Nanobody mutations against an SRPBCC family protein

An aspartate sits on a loop just ahead of a proline-leucine-proline stretch in this target, an SRPBCC family protein from Pseudomonadota. The binder is a nanobody, numbered sequentially rather than by an antibody scheme. Every structure and effect described here is computed, not measured.

Target: MTTVNVSETVAASADDVWRIISDFGGVEPNEMIAGCTVDGEGVGAVRTITLNGGGEIIESLESHDNSAQVFSYAIINDCPLPVKNYLSTVKVSDDGNGGATVDWSSTFEAAGAPEDTVVDLIKGVYKGGIARVRSKLGL

Starting binder: QVQLQESGGGLVQAGGSLRLSCAASGSKARIGKITWYRQAPGKQREWVATMPTAILLLYASSVEGRFTLSRDNAKNTVYLQMNSLKPEDTAVYYCNLRQNGVDYWGQGTQVTVSS

Modelled complex:
């Protein structure tokens, strides 16, 4: 079992960061992502992320706690990424200085590429996701 | 039901180039997650490159910058362009297709790089 953890600060309040990052269907198109649709609301909602270059990542919202500012999600299809049994947790907390800390972590099994290559890939995905949060906040 | 056929191997001098092909055929064969491995005599099979999507490309550090993946969906074929070949690239190259949780393997193609 492989574990990834990315922790970064954002120069905005935890509430503002949480509002953006916890929007399960709020995945925006970019160079890798063609689009995202979501079916349902709250725990058990399923988002389908369509990739540029082919394939889909289908994820279920496994837990969501607005007061603790934490949610978790799992990949539920045989997706293109070289992972199996993927479960991720995103936590936002006050950094004590008017900003926020985003802790984005996951557990999975690397499949079809070496563990360290997959770790670097997943870290890049999380760093990209946090960069998009900053962008939406004008940072 | 799915068969994989590697081709494009051969003998080449150091610094040369080869293009390997991995063609998928058979009932319901579709290109999905393609991975290239290689095995030199007396050594363990090693990972070379993985193509999870047409634009997400992952390479072993030993080949990054020299090898390039591409695909032709109409032909159900993935290519491995190998440039600046070195004697240590000498191996049998295998492609693997993972489809619906099942792994399919080709029989391999020999690449020999002379110094």
């Amino acid at each position: 079992m492989t574990t990834v953890n990315v922790s970064e600060t954002v120069a905005a309040s935890a509430d503002d960061v949480w509002r953006i990052i916890s929007d399960f269907g709020g995945v925006e198109p970019n160079e890798m992502i063609a689009g995202c649709t979501v079916d349902g609301e709250g725990v058990g909602a399923v988002r389908t992320i369509t990739l540029n270059g082919g394939g889909e990542i289908i994820e279920s919202l496994e837990s969501h706690d607005n007061s603790a500012q934490v949610f978790s999600y799992a990949i539920i299809n045989d997706c293109p990424l070289p992972v199996k049994n993927y479960l991720s947790t995103v936590k936002v907390s006050d950094d004590g200085n008017g900003g926020a800390t985003v802790d984005w972590s996951s557990t999975f099994e690397a499949a079809g590429a070496p563990e360290d290559t997959v770790v670097d890939l997943i870290k890049g995905v999380y760093k990209g996701g946090i960069a998009r949060v900053r962008s939406k906040l004008g940072l | 039901q799915v068969q994989l056929q590697e081709s494009g191997g051969g003998l080449v001098q150091a610094g040369g180039s080869l293009r390997l092909s991995c063609a998928a055929s058979g009932s319901k064969a579709r290109i999905g997650k393609i991975t290239w491995y290689r095995q030199a005599p007396g050594k363990q099979r090693e990972w070379v490159a993985t193509m999870p999507t047409a634009i997400l490309l992952l390479y072993a550090s030993s080949v990054e910058g020299r090898f390039t993946l591409s695909r032709d969906n109409a032909k159900n074929t993935v290519y491995l362009q190998m440039n600046s070949l070195k004697p240590e690239d000498t191996a049998v190259y295998y492609c693997n297709l993972r489809q619906n949780g099942v792994d399919y393997w080709g029989q391999g193609t020999q690449v020999t790089v002379s110094s």

At the start, the binder's CDR3 meets target D78, and K33 in CDR1 hydrogen bonds to the backbone of target C79 and L81. CDR2 reaches target N52, G53, P80, G112 and the helical T117 and L121, while framework W47 rests on target A113, P114 and T117. Each variant is built on the incumbent, the best design so far, and compared with it.

The R98H/G101Y variant, changed twice in CDR3, is predicted to bind far better. Binder R98 lies near target K84, a like charge, whereas H98 hydrogen bonds to target D78. Y101 keeps glycine's main-chain bond to D78, packs against that residue and adds a bond to its backbone. Charge relief and new contacts may both help, and the pair becomes the incumbent.

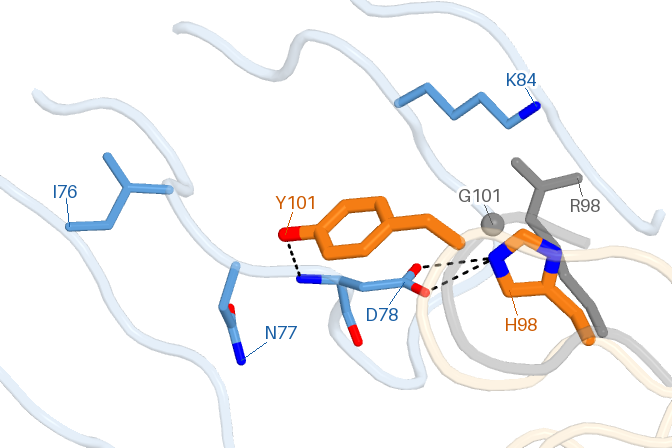
R98H/G101Y beside target I76, N77, D78 and K84, with old side chains gray, new ones orange and target residues blue. In every panel, a dashed line is a polar contact in that particular model; the description keeps to bonds found in a majority of the models.

With T35I/Y101G in place, predicted binding is far weaker than the incumbent's. In CDR1, I35 presses on target G112, which threonine only grazes, but G101 has no steady hold on the target. Losing the tyrosine is a plausible cause, though the two mutations are not separated.

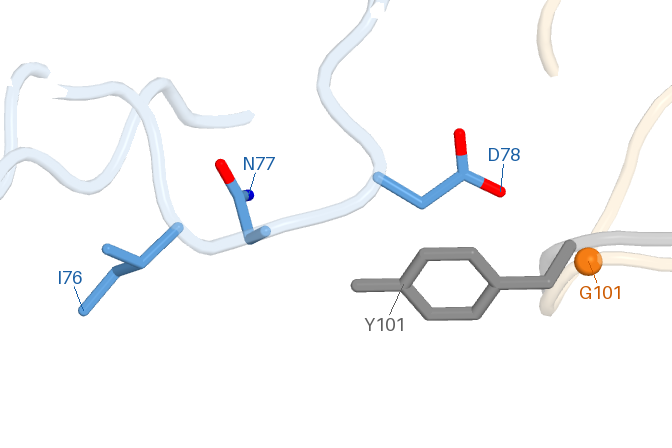
Y101G near target I76, N77 and D78.

As long as Y101Q is included, the binder is expected to underperform the incumbent. Glutamine retains the main-chain bond to target D78 but loses the packing and the second bond, suggesting that the tyrosine side chain itself contributes.

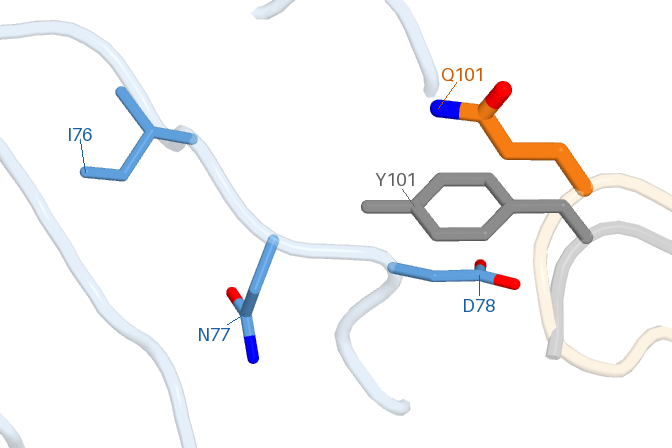
Y101Q near target I76, N77 and D78.

The H98Y variant binds much worse in the prediction. Binder Y98 leans on target K84 and gives up histidine's hydrogen bond to target D78. The smaller polar ring seems better placed to reach the aspartate.

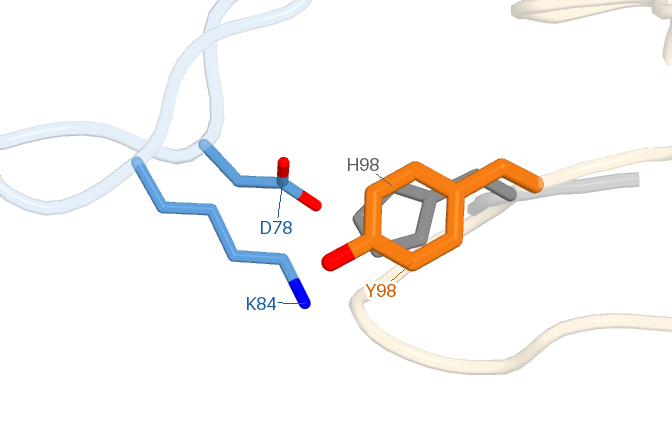
H98Y with target D78 and K84.

With T35L/Y101K, modelled binding is far weaker. The incumbent's light touch on target G112 and its grip on target D78 have no counterpart to examine, because this variant's placement is too uncertain. Neither mutation can be singled out.

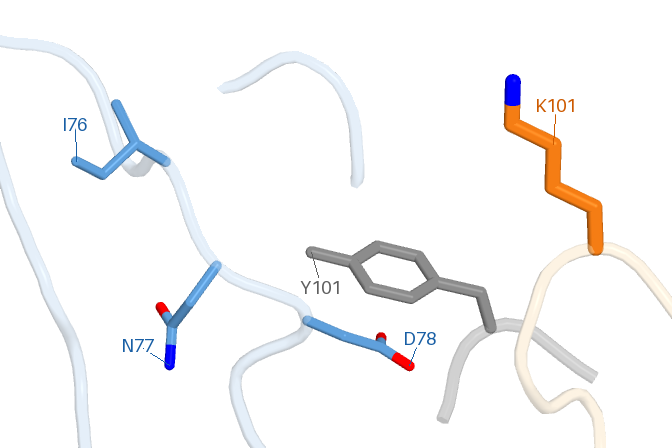
Y101K, overlaid on the earlier design's pose, near target I76, N77 and D78.

Carrying Y101H, the binder is expected to fall far behind the incumbent. H101 makes no lasting contact, and the bonds from binder H98 to target D78 and from binder W47 to target G112 also vanish. An aromatic ring alone apparently cannot replace tyrosine.

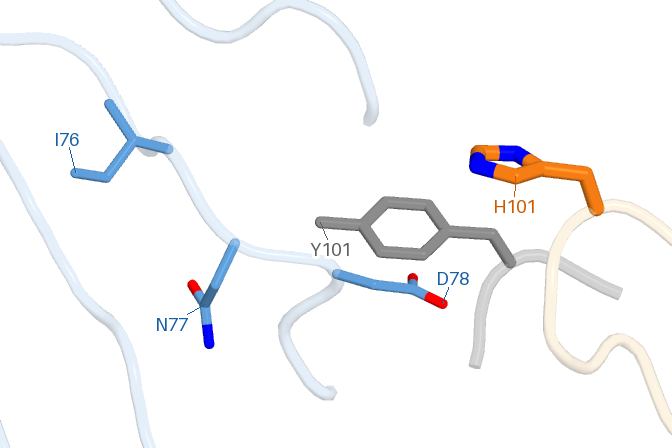
Y101H near target I76, N77 and D78.

The T50V variant, in CDR2, is predicted to bind worse. Valine has threonine's shape without its hydroxyl, so the bond to the backbone of target G112 goes, leaving only glancing contact with G112 and A113. Binder R30 gains a salt bridge to target D78, while H98 and the Y101 main chain lose their bonds to it.

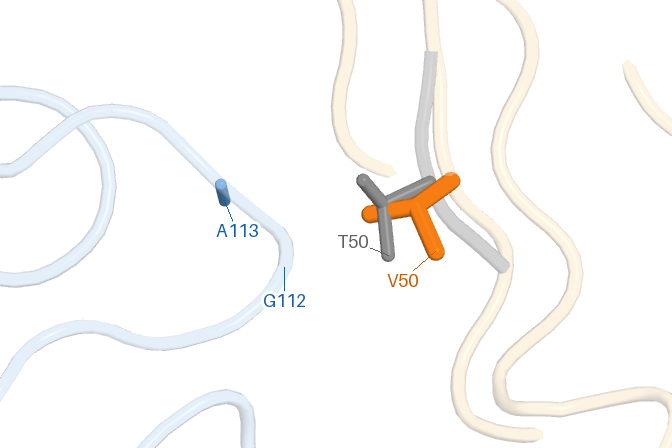
T50V beside target G112 and A113.

With T50L in place, computed binding is about the same as the incumbent's. Leucine also forfeits the bond to target G112 but reaches target P82, and that packing may provide compensation that valine cannot. At target D78, salt bridges from binder R30 and K33 replace the bonds from H98 and Y101. The incumbent keeps T50.

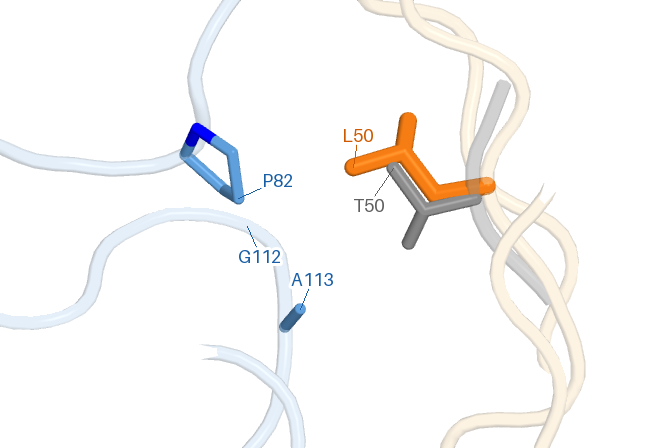
T50L with target P82, G112 and A113.

As long as I55Y is present in CDR2, the binder is expected to trail the incumbent. Isoleucine lies against target N52 and G53, whereas tyrosine keeps only N52. The larger, flat ring may fit this loop less closely.

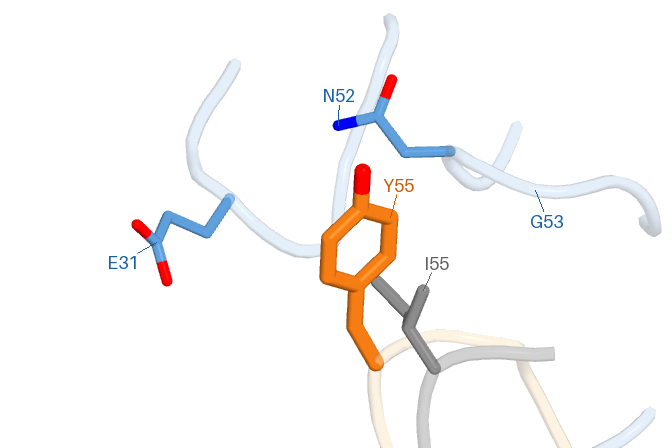
I55Y near target E31, N52 and G53.

The Y101N variant is modelled as a poorer binder. Asparagine loses all of tyrosine's contacts with target D78 and merely brushes target K84. Binder K33 picks up a salt bridge to D78, but H98 lets go of it and binder I55 leaves target G53, so the disturbance seems to spread.

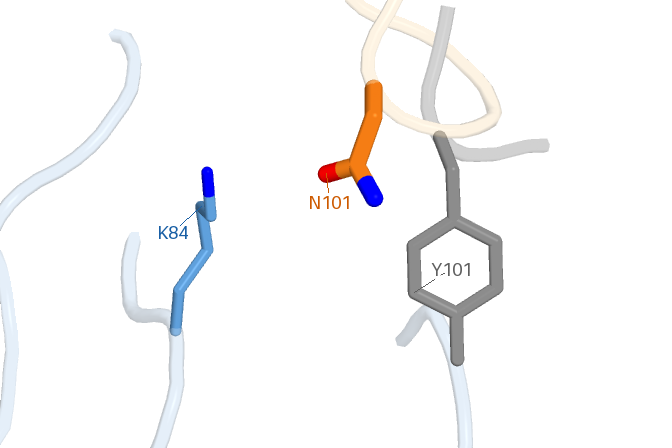
Y101N near target K84, with the old binder overlaid on the new pose.

With P52V in CDR2, predicted binding is stronger than the incumbent's. Proline contacts only target P80, while valine covers P80, L81 and P82, a nonpolar stretch suited to an aliphatic side chain. Binder L56 also gains target M32. These gains appear to outweigh the loss of binder W47's bond to target G112 and binder I55's contact with target G53. P52V joins the incumbent.

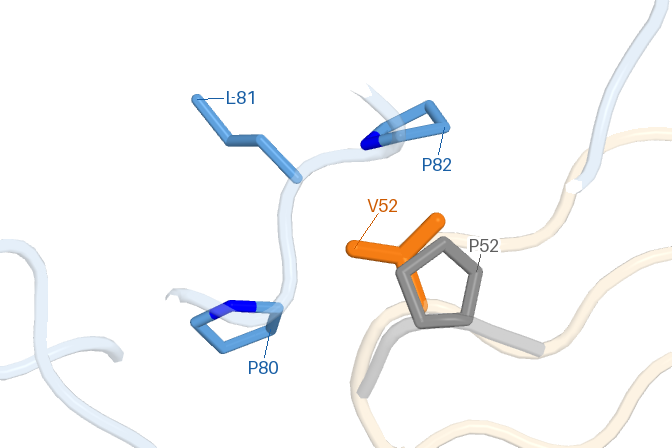
P52V against target P80, L81 and P82.

Carrying L56N, also in CDR2, the binder is expected to lag far behind. Leucine sits against target M32 and L121, and asparagine scarcely reaches either. A polar amide is probably a poor partner for these two hydrophobic side chains.

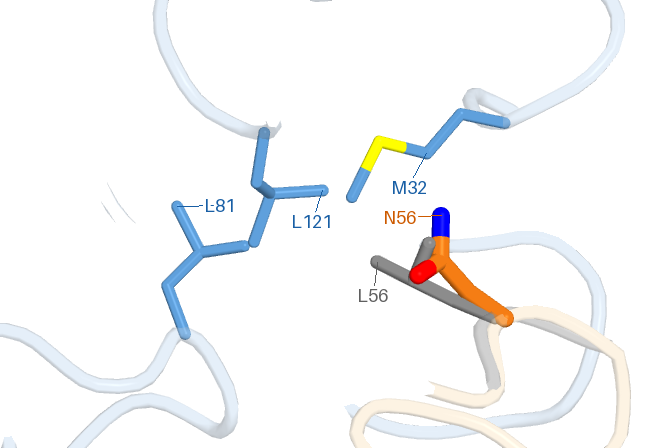
L56N with target M32, L81 and L121.

The V52M variant is predicted to bind about as well as the incumbent. Methionine covers target P80, L81 and P82 and extends to target L121, while binder K33 gains a bond to the L81 backbone. Binder L56 loses L121, however, so the extra reach may only transfer a contact between neighbors. V52 stays.

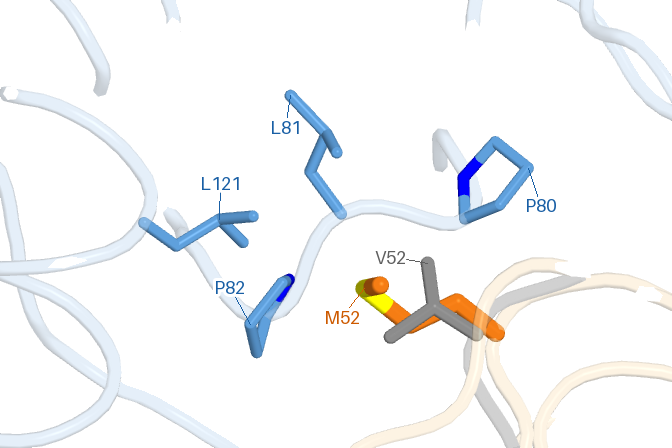
V52M against target P80, L81, P82 and L121.

With A54H in CDR2, computed binding is much weaker. Histidine still touches target G53, but alanine's backbone-to-backbone hydrogen bond with it is gone. Binder V52, T53 and I55 lose contact with target P82, G53 and N52, respectively. The added bulk likely pushes the loops apart.

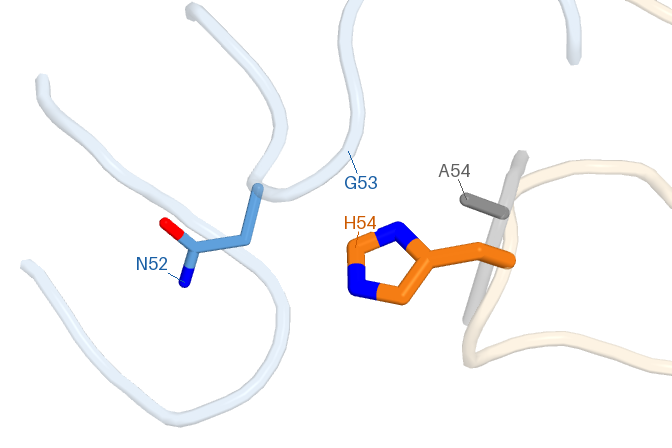
A54H beside target N52 and G53.

As long as Y101R is included, the binder is expected to underperform the incumbent. Like glutamine, arginine keeps only the main-chain bond to target D78. Its positive charge finds no salt bridge there to make up for tyrosine's packing and second bond.

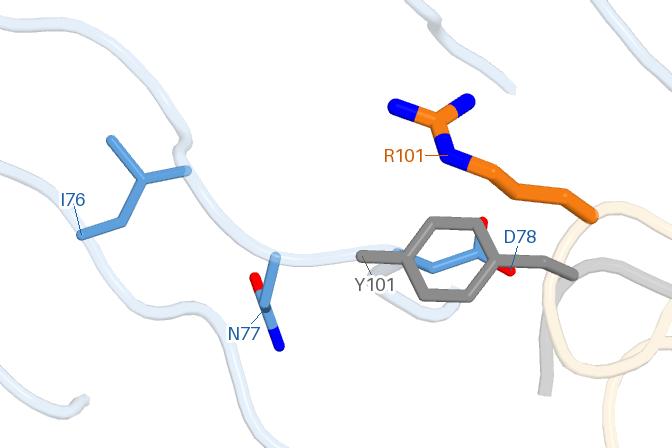
Y101R near target I76, N77 and D78.

The K33Y variant binds far worse in the prediction. In the incumbent, binder K33 only skims target P80, L81, P82 and A111. Tyrosine packs on P82 and bonds to the A111 backbone, and binder Y37 gains a bond to target G112. Yet binder T50 loses its own bond to G112 and V52 loses P82, so the ring may be displacing useful neighbors.

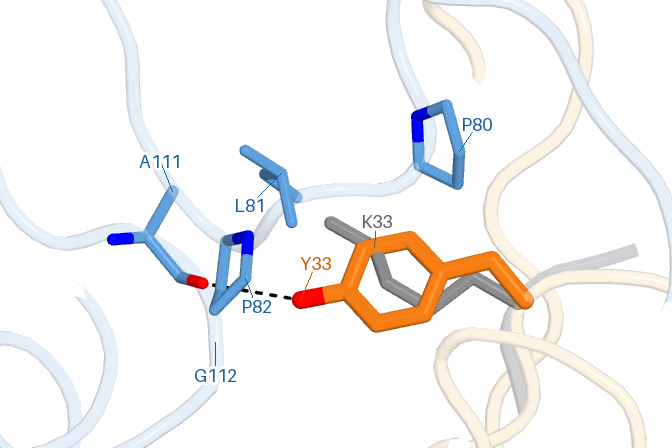
K33Y among target P80, L81, P82, A111 and G112.

With V52S/Y101R in place, modelled binding is far weaker. Serine trades valine's packing on target P80, L81 and P82 for a bond to the P80 backbone, and binder K33 and T53 shift onto that stretch, with T53 leaving target L51. R101 packs on target D78 and keeps the main-chain bond, but lacks tyrosine's second bond. Y101R alone costs less, so losing the nonpolar valine probably deepens the drop.

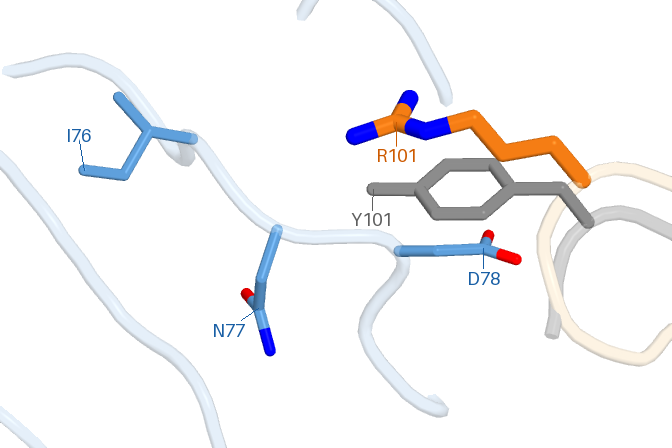
Y101R, from the double variant, near target I76, N77 and D78.

Carrying K33R, the binder is expected to outbind the incumbent. Where lysine makes only faint contact, arginine hydrogen bonds to the backbones of target P80 and L81 and packs on P82. Its flexible chain and multiple donors plausibly reach those carbonyls without the crowding suspected for tyrosine. K33R is kept.

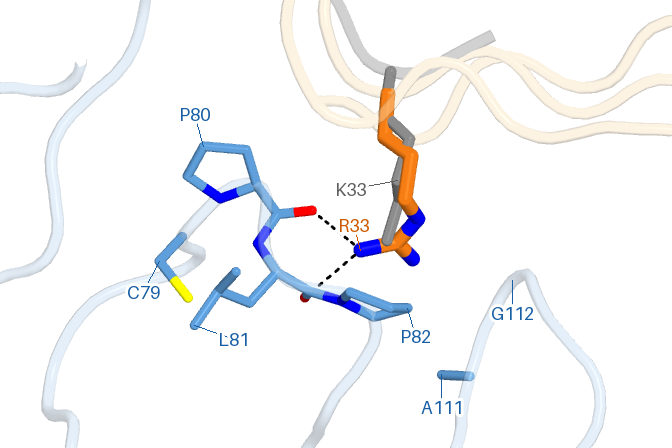
K33R among target C79, P80, L81, P82, A111 and G112.

The best design overall is K33R/P52V/R98H/G101Y. It is predicted to bind far better than the starting nanobody, and its modelled interface is confident.

Final binder: QVQLQESGGGLVQAGGSLRLSCAASGSKARIGRITWYRQAPGKQREWVATMVTAILLLYASSVEGRFTLSRDNAKNTVYLQMNSLKPEDTAVYYCNLHQNYVDYWGQGTQVTVSS

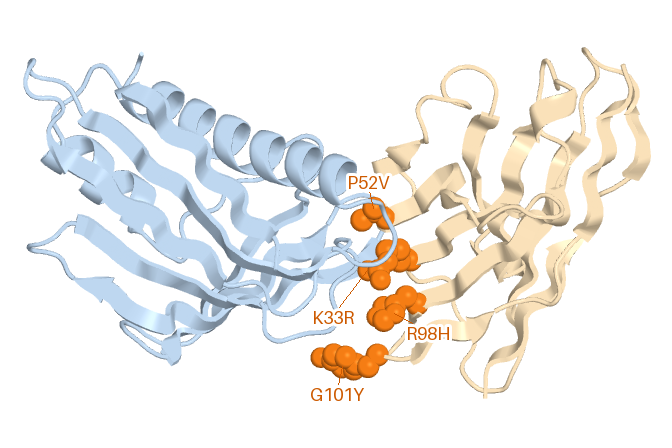
The final complex, with the target pale blue, the binder pale orange and the side chains that differ from the start as orange spheres.

The predictions favor a binder that holds target D78 with histidine at 98 and tyrosine at 101, the latter supplying both packing and hydrogen bonds. Every replacement tried at these two positions falls short, including a positive charge at 101. Along target P80, L81 and P82, they favor arginine at binder 33 to engage the backbone and a nonpolar side chain at 52, with valine and methionine about equal.

Elsewhere, the models prefer a small alanine at binder 54 against target G53, isoleucine over tyrosine at 55, and a hydrophobic leucine at 56 against target M32 and L121. Binder 50 does well either with threonine bonding to target G112 or with leucine reaching target P82, while valine does neither. The mutations to avoid are bulky rings at 33 and 54 and polar side chains at 56 and probably 52. Larger aliphatic residues at 35 appear only alongside the loss of Y101, so their own effect remains unresolved.